# Reading an antibody interface against a heavy-metal-associated domain, one edit at a time

The target is a heavy-metal-associated domain-containing protein from *Ferrimicrobium acidiphilum*; the sequence used may be only one domain of it. The binder is an antibody Fv, a heavy and a light variable domain.

Target sequence: MIIIGKKTQSPRRLLSVAAHNGCGKRGQRIENREGWSLEVRSVELSAMDISCNHCKNTIENGITGIAGVSSVEVDIEAKRVTVVFDESQAKTDAVLAEMEELGYPAEVIAG

Starting binder: VH: QVQLQQSGPELVRPGASVKMSCKASGYNFTYYRMHWVKQRPGQALEWIGMIYPGYDQITLNQKFRGKATLNVDKSSNTAYMQLSSLTSEDSAVYYCARMLQRKSYWGQGTTLTVSS VL: DIQMTQSPASLSASVGETVTITCRASENIDNELTWYQQKQGKSPQLLVYNVDKLGEGVPSRFSGSGSGTQFSLKINSLQPEDFGGYFCQHHDLNSATFGGGTKLEVK

A model of the two together, with the target as the first chain:
């Protein structure tokens, strides 16, 4: 289980600068006074049961409904889903649970 | 393993209210929707509504607006449904359920009897 | 509001027979059709999802078919444990609608 890292005392590079460079990390790291991360995160998922435009529409409509999600892109041929979300409102595990509820079990692509 | 444990049977009089519970275990309660379903003896299932605990999102079947109220207690992983202004038409078994696309998990049901 | 019309309401059959139960949706629901079995006094059990895909542990004598608005559940070579209630369901993430059910009884 990942634990939110220590707060940084640096100036806030909040959502106003989405290009905060979290090098080598999924998404950018921004910490605030309360210890919450305001990072925008991009995750890539593999979901092998994706096969058609109906699958794509179902996933995009369902995942967009998660609070904090700003974009969803489904690549039917690659069987991949890219989700961009605000880590203060959503978690990767919540996105995975929604994929399961939609009927497209998924896993995070390492890499 | 996923389990949904519902509260015990209720015998109540017309006009009263009742609150029943569904305690979830074996999964992350806040990430999955919880549905409530009514079944009168020998009759079809009726969908009452859904609550999504992680986002405090509720959708009710129009037929049950004003009748059913859905809540959760995230700290105890428990969903609640209150039924108000009870009549004999409310006598039924009530289920809580997780309805995933490929799987479903149902509680054992709570029997409500509304009797004069 | 999507309506699900299921038929027949009741059906008598013998062990070893093949039966078919049908479900019609009031509008196109693509492949969002689920079949459940319910034994008397028990919670429903998922049999088939997405029209024709068997749930975990469901015997292959069950099969689903259809698309759009017309759907069927077929039970080949009925076993004693197959007698009970059956119903179709359409649901999306936020709502559900059930068919009226079919009571399958031993002849």
């Amino acid at each position: 289980m990942i634990i939110i890292g220590k707060k940084t005392q640096s100036p806030r590079r909040l959502l106003s600068v989405a290009a905060h460079n979290g090098c080598g990390k999924r998404g950018q790291r921004i910490e605030n006074r309360e210890g919450w991360s305001l990072e925008v995160r991009s995750v890539e998922l593999s979901a092998m049961d994706i096969s058609c435009n109906h699958c794509k529409n179902t996933i995009e409509n369902g995942i967009t409904g998660i609070a904090g999600v700003s974009s969803v892109e489904v690549d039917i041929e690659a069987k991949r889903v890219t989700v961009v979300f605000d880590e203060s409102q959503a978690k990767t595990d919540a996105v995975l649970a929604e994929m399961e509820e939609l009927g497209y079990p998924a896993e995070v692509i390492a890499g | 393993q996923v389990q949904l444990q519902q509260s015990g049977p209720e015998l109540v009089r017309p006009g009263a209210s009742v609150k029943m519970s569904c305690k979830a275990s074996g999964y992350n309660f806040t990430y999955y929707r919880m549905h409530w379903v009514k079944q009168r003896p020998g009759q079809a299932l009726e969908w009452i509504g859904m609550i999504y605990p992680g986002y405090d999102q509720i959708t009710l079947n129009q037929k049950f607006r004003g009748k059913a109220t859905l809540n959760v207690d995230k700290s105890s992983n428990t969903a609640y449904m209150q039924l108000s202004s009870l009549t004999s038409e409310d006598s039924a078994v009530y289920y809580c359920a997780r309805m995933l696309q490929r799987k479903s998990y149902w509680g054992q049901g709570t029997t409500l009897t509304v009797s004069s | 509001d999507i309506q699900m019309t299921q038929s027949p309401a009741s059906l008598s059959a013998s062990v070893g027979e093949t039966v078919t139960i049908t479900c019609r949706a009031s509008e196109n629901i693509d492949n969002e059709l689920t079949w459940y079995q319910q034994k008397q006094g028990k919670s429903p059990q998922l049999l088939v999802y997405n029209v024709d895909k068997l749930g975990e542990g469901v015997p292959s004598r069950f099969s689903g078919s259809g698309s759009g608005t017309q759907f069927s559940l077929k039970i080949n070579s009925l076993q004693p444990e197959d007698f009970g209630g059956y119903f179709c369901q359409h649901h999306d993430l936020n709502s559900a609608t059930f068919g009226g059910g079919t009571k399958l009884e031993v002849k």

Residues are numbered sequentially along each chain as shown, so the numbers won't match the usual antibody schemes. Every structure and binding effect described here is a computer prediction; nothing was measured at the bench.

The starting design sits on an acidic part of the target. Heavy Tyr31 lies against the target's Asp93, Ala94 and Ala97. Heavy Tyr32 and Arg33 face its Glu98, Glu100 and Glu101, and heavy Tyr52 hydrogen-bonds to Glu98. In the third heavy loop (CDR-H3), Leu100, Gln101 and Arg102 run along Glu100 to Gly103 and reach Asp49. Light Leu93 rests on Glu101 and Leu102. Each trial below makes one edit to the best design so far.

## 1. Heavy Y32V

Judged against the best design so far, Y32V in the first heavy loop (CDR-H1) confers diminished predicted binding, so it is not kept. Tyr32 packs on the target's Ala97, Glu100 and Glu101 and hydrogen-bonds to Glu100. Val32 touches only Glu101, the modelled pose shifts, and neighbouring Tyr31 loses Ala97. The likely reason is that valine is smaller and has no hydroxyl to replace the hydrogen bond.

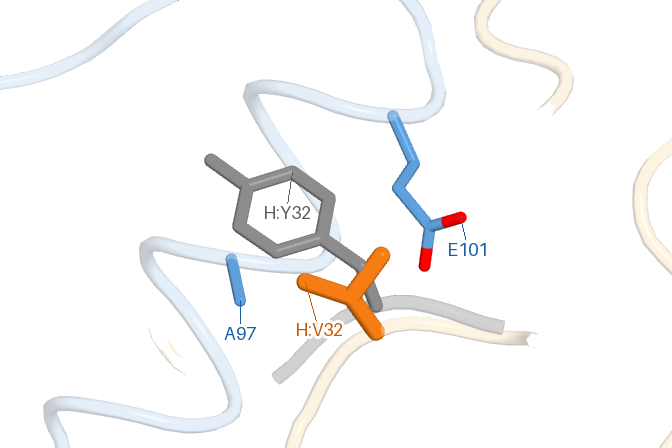
Heavy Y32V, with the old side chain in gray, the new one in orange and the target's Ala97 and Glu101 in blue; the old binder is laid onto the new pose. In every panel, a dashed line is a polar contact in that particular model; the discussion ignores those that don't recur across predictions.

## 2. Heavy R33E

Once R33E is introduced, also in CDR-H1, the predicted interaction between this binder and the target weakens greatly, and Arg33 stays. Arg33 forms salt bridges with the target's Glu98 and Glu101. With Glu33, the model no longer settles on a trustworthy pose, so there are no new contacts to compare. Charge is the probable cause: the edit swaps a positive partner for a negative one beside two glutamates.

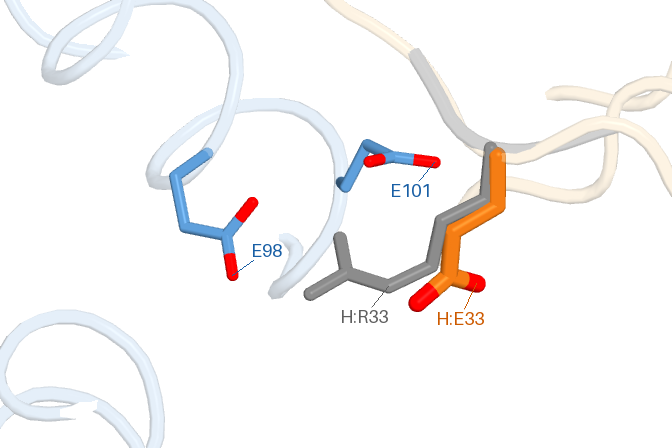
Heavy R33E, laid onto the earlier design's pose, with the target's Glu98 and Glu101.

## 3. Light D30Y

With D30Y in the first light loop (CDR-L1), binding is predicted to come out stronger than for the best design so far, and the edit is carried forward. Asp30 has no steady contact with the target, whereas Tyr30 packs on its His54. Nearby, light Glu32 gains a hydrogen bond to His54. Further off, heavy Arg33 gains a backbone hydrogen bond to Glu101, and light Leu93 reaches Glu98. Tyrosine probably helps by offering an aromatic face to the histidine, though the other gains may contribute.

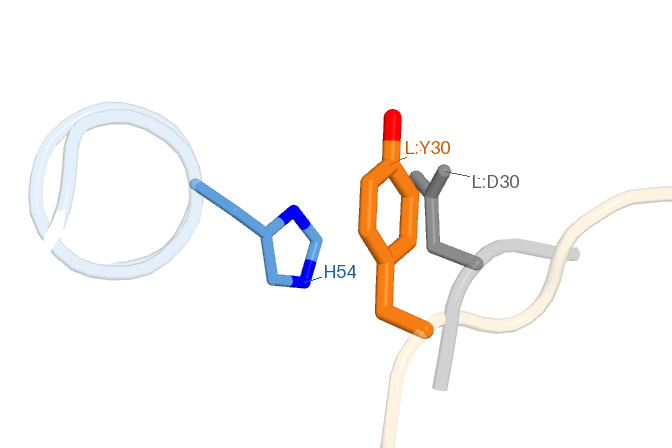
Light D30Y, with the target's His54.

## 4. Heavy Y32R

Put simply, Y32R is predicted to make this binder stick to the target much less tightly, and Tyr32 is retained. On paper the swap looks reasonable: Arg32 forms a salt bridge with the target's Glu100 and still packs on Ala97 and Glu101. But the tyrosine's hydrogen bond and its packing on Glu100 go, as do heavy Gln101's contact with Leu102 and light Leu93's with Glu98. It seems that a new charge pair here does not make up for losing the aromatic ring and what surrounds it.

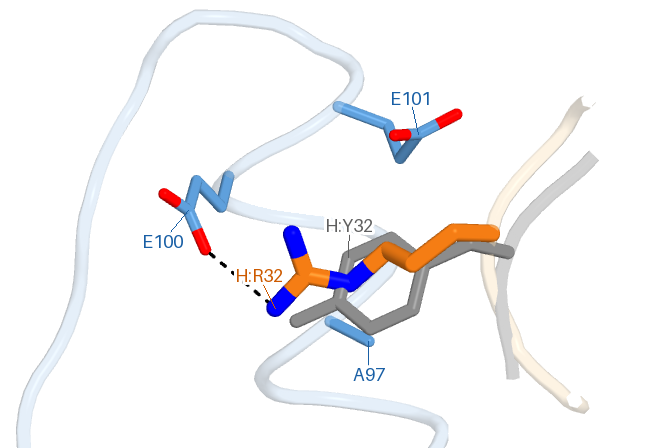
Heavy Y32R, with the target's Ala97, Glu100 and Glu101.

## 5. Heavy L100D

In this binder, L100D in CDR-H3 is predicted to boost binding, and it joins the best design. That is surprising from the direct contacts. Leu100 packs on the target's Glu100 and Glu101; Asp100 still packs on Glu101 but puts a negative charge near both glutamates. Light Leu93 also loses Glu98. The one listed gain is elsewhere in the loop, where heavy Arg98 now forms a salt bridge with the target's Glu100. That new charge pair may outweigh the repulsion, but the contacts don't prove it.

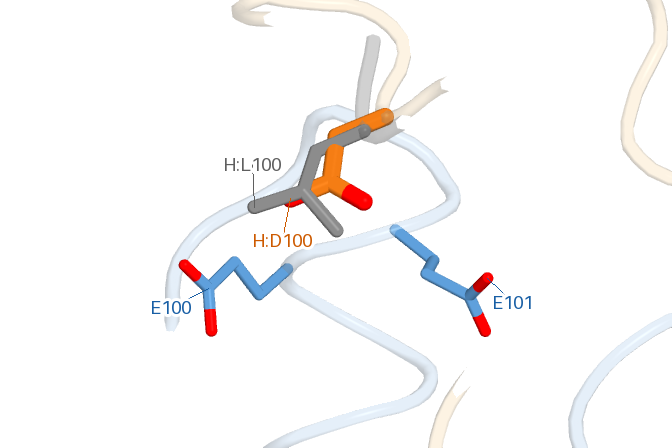
Heavy L100D, with the target's Glu100 and Glu101.

## 6. Heavy Q101Y

If Q101Y is applied to the binder, predicted binding will go down sharply, so Gln101 remains. Gln101 shares a backbone-to-backbone hydrogen bond with the target's Glu101 and packs on Leu102 and Gly103. Tyr101 keeps the packing but loses that hydrogen bond. Its neighbours suffer too: heavy Asp100 no longer packs on Glu101, and heavy Arg102 loses its contacts with Gly103. Tyrosine's bulk probably disturbs how the loop lies against the target.

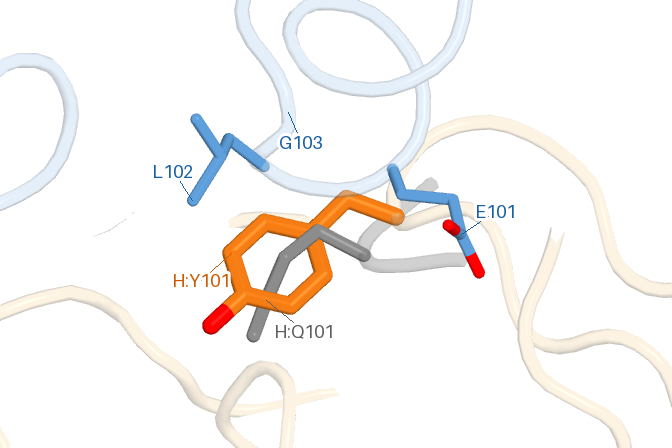
Heavy Q101Y, with the target's Glu101, Leu102 and Gly103.

## 7. Light L93R

Judged against the best design so far, L93R in the third light loop (CDR-L3) confers greatly diminished predicted binding, and it is dropped. Leu93 packs on the target's Leu102. Arg93 keeps that contact and adds a salt bridge with Glu98, yet the modelled pose shifts. The listed contacts alone don't explain so large a loss. Perhaps the longer, charged side chain fits poorly where a compact greasy one sat.

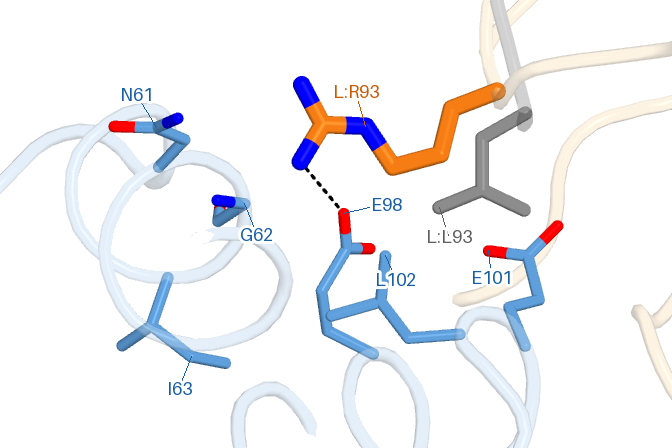
Light L93R, with the target's Asn61, Gly62, Ile63, Glu98, Glu101 and Leu102.

## 8. Heavy R102T

Once R102T is introduced in CDR-H3, the predicted interaction between this binder and the target weakens severely, and Arg102 stays. Arg102 pairs with the target's Asp49 in a salt bridge, its side chain hydrogen-bonds to the backbone of Gly103, and it packs on Gly103 and Pro105. Thr102 retains only the packing on Gly103, while heavy Tyr32 loses its packing on Glu100. Threonine is short and uncharged, so it cannot replace the salt bridge.

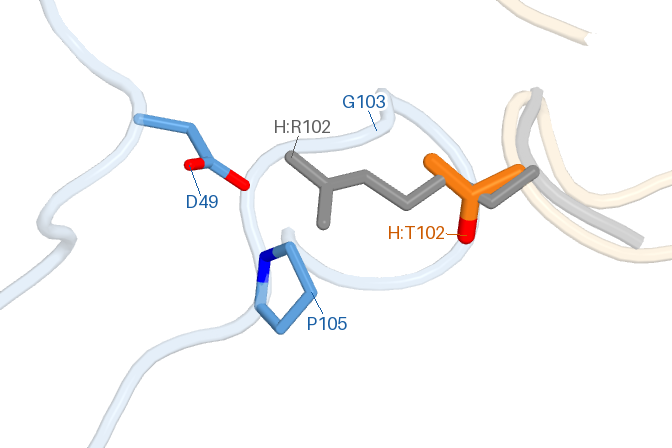
Heavy R102T, with the target's Asp49, Gly103 and Pro105.

## 9. Light L93I

With L93I, binding is predicted to come out about equal to the best design so far, so Leu93 is left in place. Both Leu93 and Ile93 pack on the target's Leu102, with no other change listed. That is what one would expect from two greasy side chains of the same size.

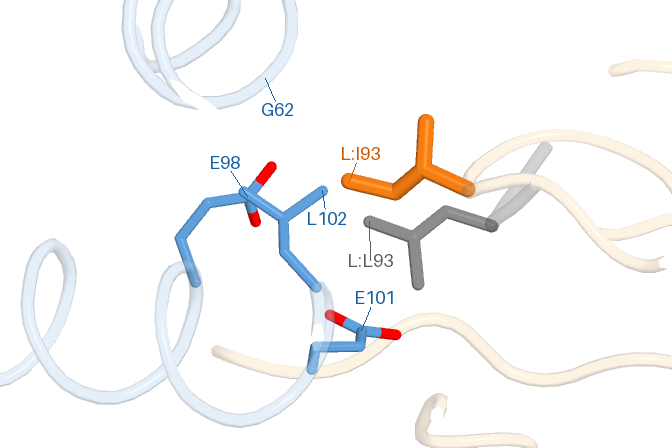
Light L93I, with the target's Gly62, Glu98, Glu101 and Leu102.

## 10. Light A96V

Put simply, A96V, in CDR-L3, is predicted to make this binder stick to the target more tightly, and it is carried forward. Neither Ala96 nor Val96 steadily touches the target. The listed gain belongs to light Leu93 in the same loop, which now also packs on the target's Asn61. The larger valine may nudge the loop into a better position, but that is an indirect explanation and should be held loosely.

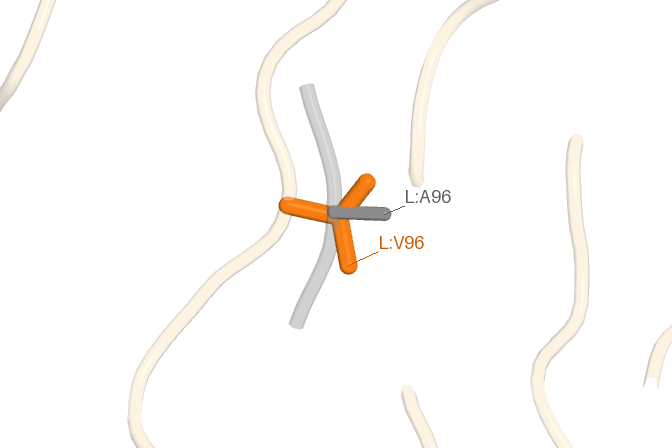
Light A96V, where no target residue is close enough to be drawn.

## 11. Heavy Y31R

In this binder, Y31R in CDR-H1 is predicted to reduce binding, and Tyr31 is kept. Tyr31 packs on the target's Asp93, Ala94 and Ala97. Arg31 forms a salt bridge with Asp93 and still packs on both alanines, but the pose shifts. Heavy Tyr52 loses its hydrogen bond to Glu98, light Glu32 its packing on His54, and light Leu93 its contact with Asn61. The gained charge pair apparently doesn't repay these losses.

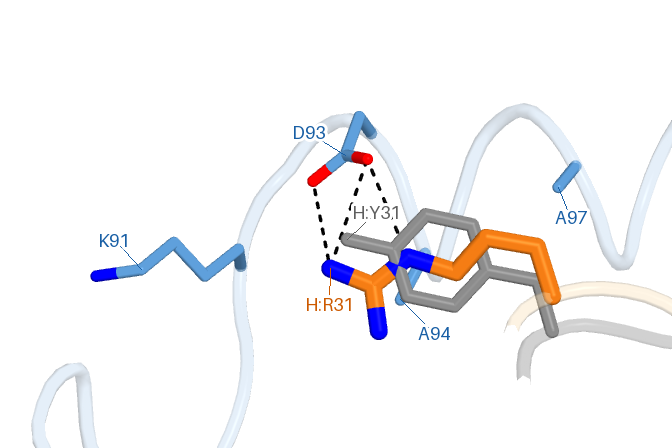
Heavy Y31R, with the target's Lys91, Asp93, Ala94 and Ala97.

## 12. Heavy Q101K

If Q101K is applied to the binder, predicted binding will stay essentially flat, and Gln101 is retained. Lys101 keeps everything Gln101 had: the backbone-to-backbone hydrogen bond with the target's Glu101 and the packing on Leu102 and Gly103. The backbone bond doesn't depend directly on the side chain, which probably explains why this flexible replacement is tolerated.

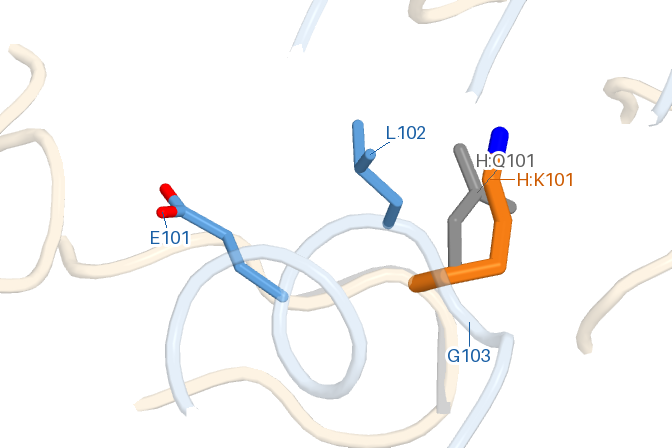
Heavy Q101K, with the target's Glu101, Leu102 and Gly103.

## 13. Heavy R102L

Judged against the best design so far, R102L confers far weaker predicted binding, so Arg102 stays again. Leu102 still packs on the target's Gly103 and Pro105, but the salt bridge with Asp49 and the hydrogen bond to Gly103's backbone are gone. Heavy Tyr32 also loses packing on Glu100, light Glu32 on His54, and light Leu93 on Gly62. Preserving the greasy contact is evidently not enough, which suggests that arginine's charge and polarity matter here.

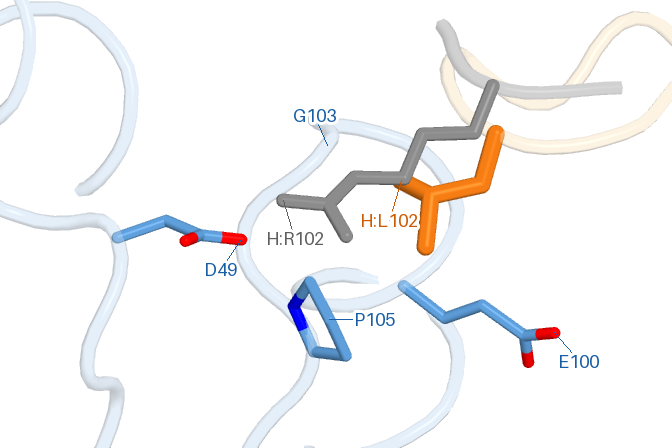
Heavy R102L, with the target's Asp49, Glu100, Gly103 and Pro105.

## 14. Heavy Y32D

Once Y32D is introduced, the predicted interaction between this binder and the target weakens drastically, and Tyr32 remains. The tyrosine packs on the target's Ala97, Glu100 and Glu101 and hydrogen-bonds to Glu100. For Asp32 the model offers no pose worth trusting, so its contacts can't be read. The likely trouble is a negative charge placed near two glutamates, along with the loss of the aromatic ring.

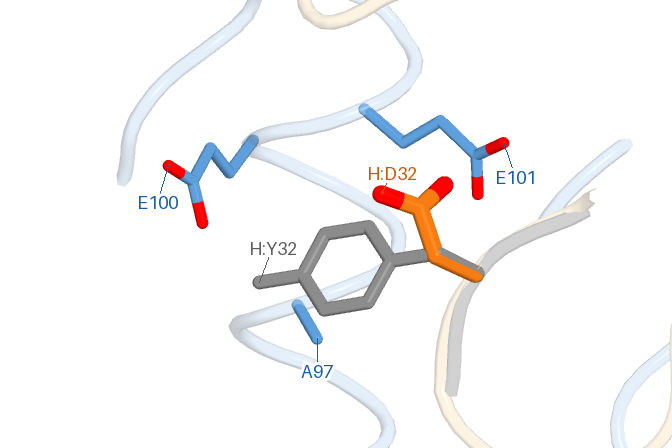
Heavy Y32D, laid onto the earlier design's pose, with the target's Ala97, Glu100 and Glu101.

## 15. Heavy D100A

With D100A, binding is predicted to come out far weaker than for the best design so far, and Asp100 is kept. Simple charge reasoning would suggest otherwise, because alanine removes the repulsion from the target's Glu100 and Glu101 and packs on both. However, heavy Gln101 loses its backbone hydrogen bond with Glu101 and its packing on Leu102, and heavy Tyr32 loses packing on Glu100. Asp100 may help the loop hold its shape, though the contacts can't confirm that.

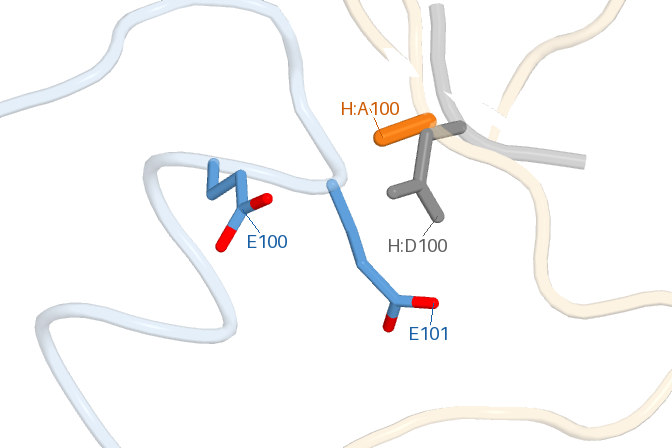
Heavy D100A, with the target's Glu100 and Glu101.

## 16. Heavy Y31G

Put simply, Y31G is predicted to make this binder stick to the target much less tightly, and Tyr31 stays. Tyr31 packs on the target's Asp93, Ala94 and Ala97, while Gly31 makes only slight contact with Ala97, Glu98 and Glu101. Glycine has no side chain to cover that surface, which is probably reason enough.

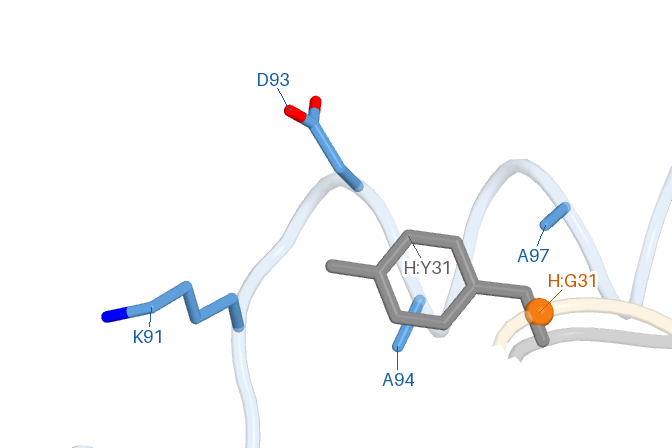
Heavy Y31G, with the target's Lys91, Asp93, Ala94 and Ala97.

## 17. Heavy R98N

In this binder, R98N in CDR-H3 is predicted to reduce binding severely, and Arg98 is retained. Arg98 forms a salt bridge with the target's Glu100; Asn98 has only a faint contact with Glu101. Heavy Asp100 now packs on Glu100, but heavy Tyr52 loses its hydrogen bond to Glu98. Asparagine is shorter and uncharged, so losing the salt bridge is the likeliest cause.

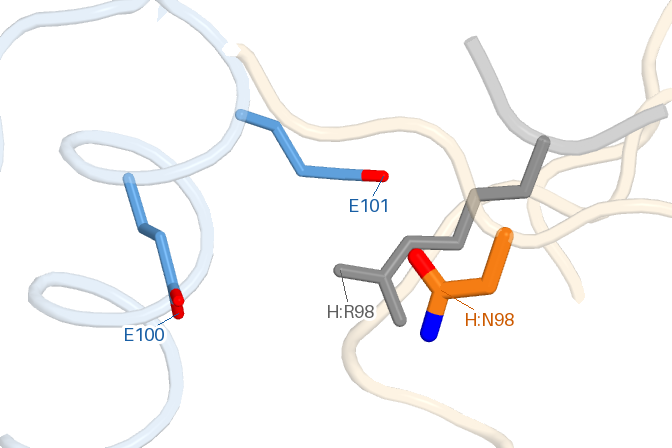
Heavy R98N, with the target's Glu100 and Glu101.

## The final design

The overall best is the design carrying light D30Y, heavy L100D and light A96V. It is predicted to bind far better than the starting design, and its modelled interface is a confident one.

Final binder: VH: QVQLQQSGPELVRPGASVKMSCKASGYNFTYYRMHWVKQRPGQALEWIGMIYPGYDQITLNQKFRGKATLNVDKSSNTAYMQLSSLTSEDSAVYYCARMDQRKSYWGQGTTLTVSS VL: DIQMTQSPASLSASVGETVTITCRASENIYNELTWYQQKQGKSPQLLVYNVDKLGEGVPSRFSGSGSGTQFSLKINSLQPEDFGGYFCQHHDLNSVTFGGGTKLEVK

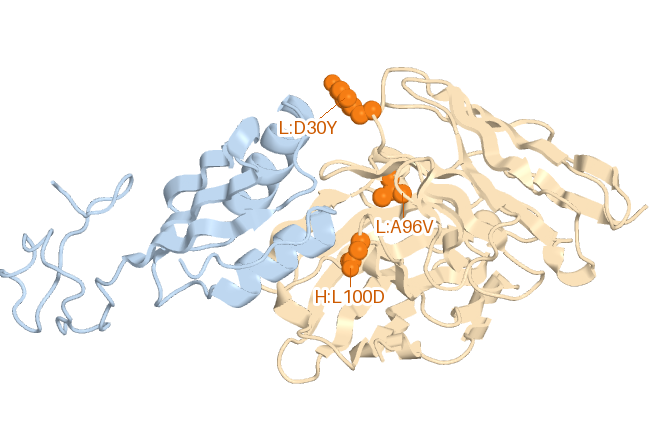
The whole final complex, with the target in pale blue, the binder in pale orange and the side chains that differ from the start as orange spheres.

## What this target wants from a binder

The predictions favor a binder that answers the target's acidic surface with well-placed arginines and tyrosines. Heavy Arg33, Arg98 and Arg102 pair with Glu98 and Glu101, Glu100, and Asp49 respectively. Every replacement tried at these positions is predicted to cost a great deal, so each should stay positively charged; lysine was not tested at any of them.

More positive charge is not automatically better. Heavy 31 and 32 favor tyrosine: arginine gains a salt bridge at either one and still loses out. Glycine at 31, and valine or aspartate at 32, are also predicted to be worse.

At heavy 101, protect the backbone hydrogen bond to Glu101. Glutamine and lysine both keep it and are predicted to do equally well, whereas tyrosine does not. Heavy 100 favors aspartate over leucine and alanine despite the nearby glutamates, and the reason remains uncertain. It is no license for acids elsewhere, since glutamate at heavy 33 and aspartate at heavy 32 both fare very badly.

On the light chain, position 93 wants a compact greasy residue, leucine or isoleucine, not arginine. Tyrosine at 30 is favored over aspartate, probably for its contact with His54. Valine at 96 is favored over alanine without touching the target, a reminder that residues behind the interface can matter too.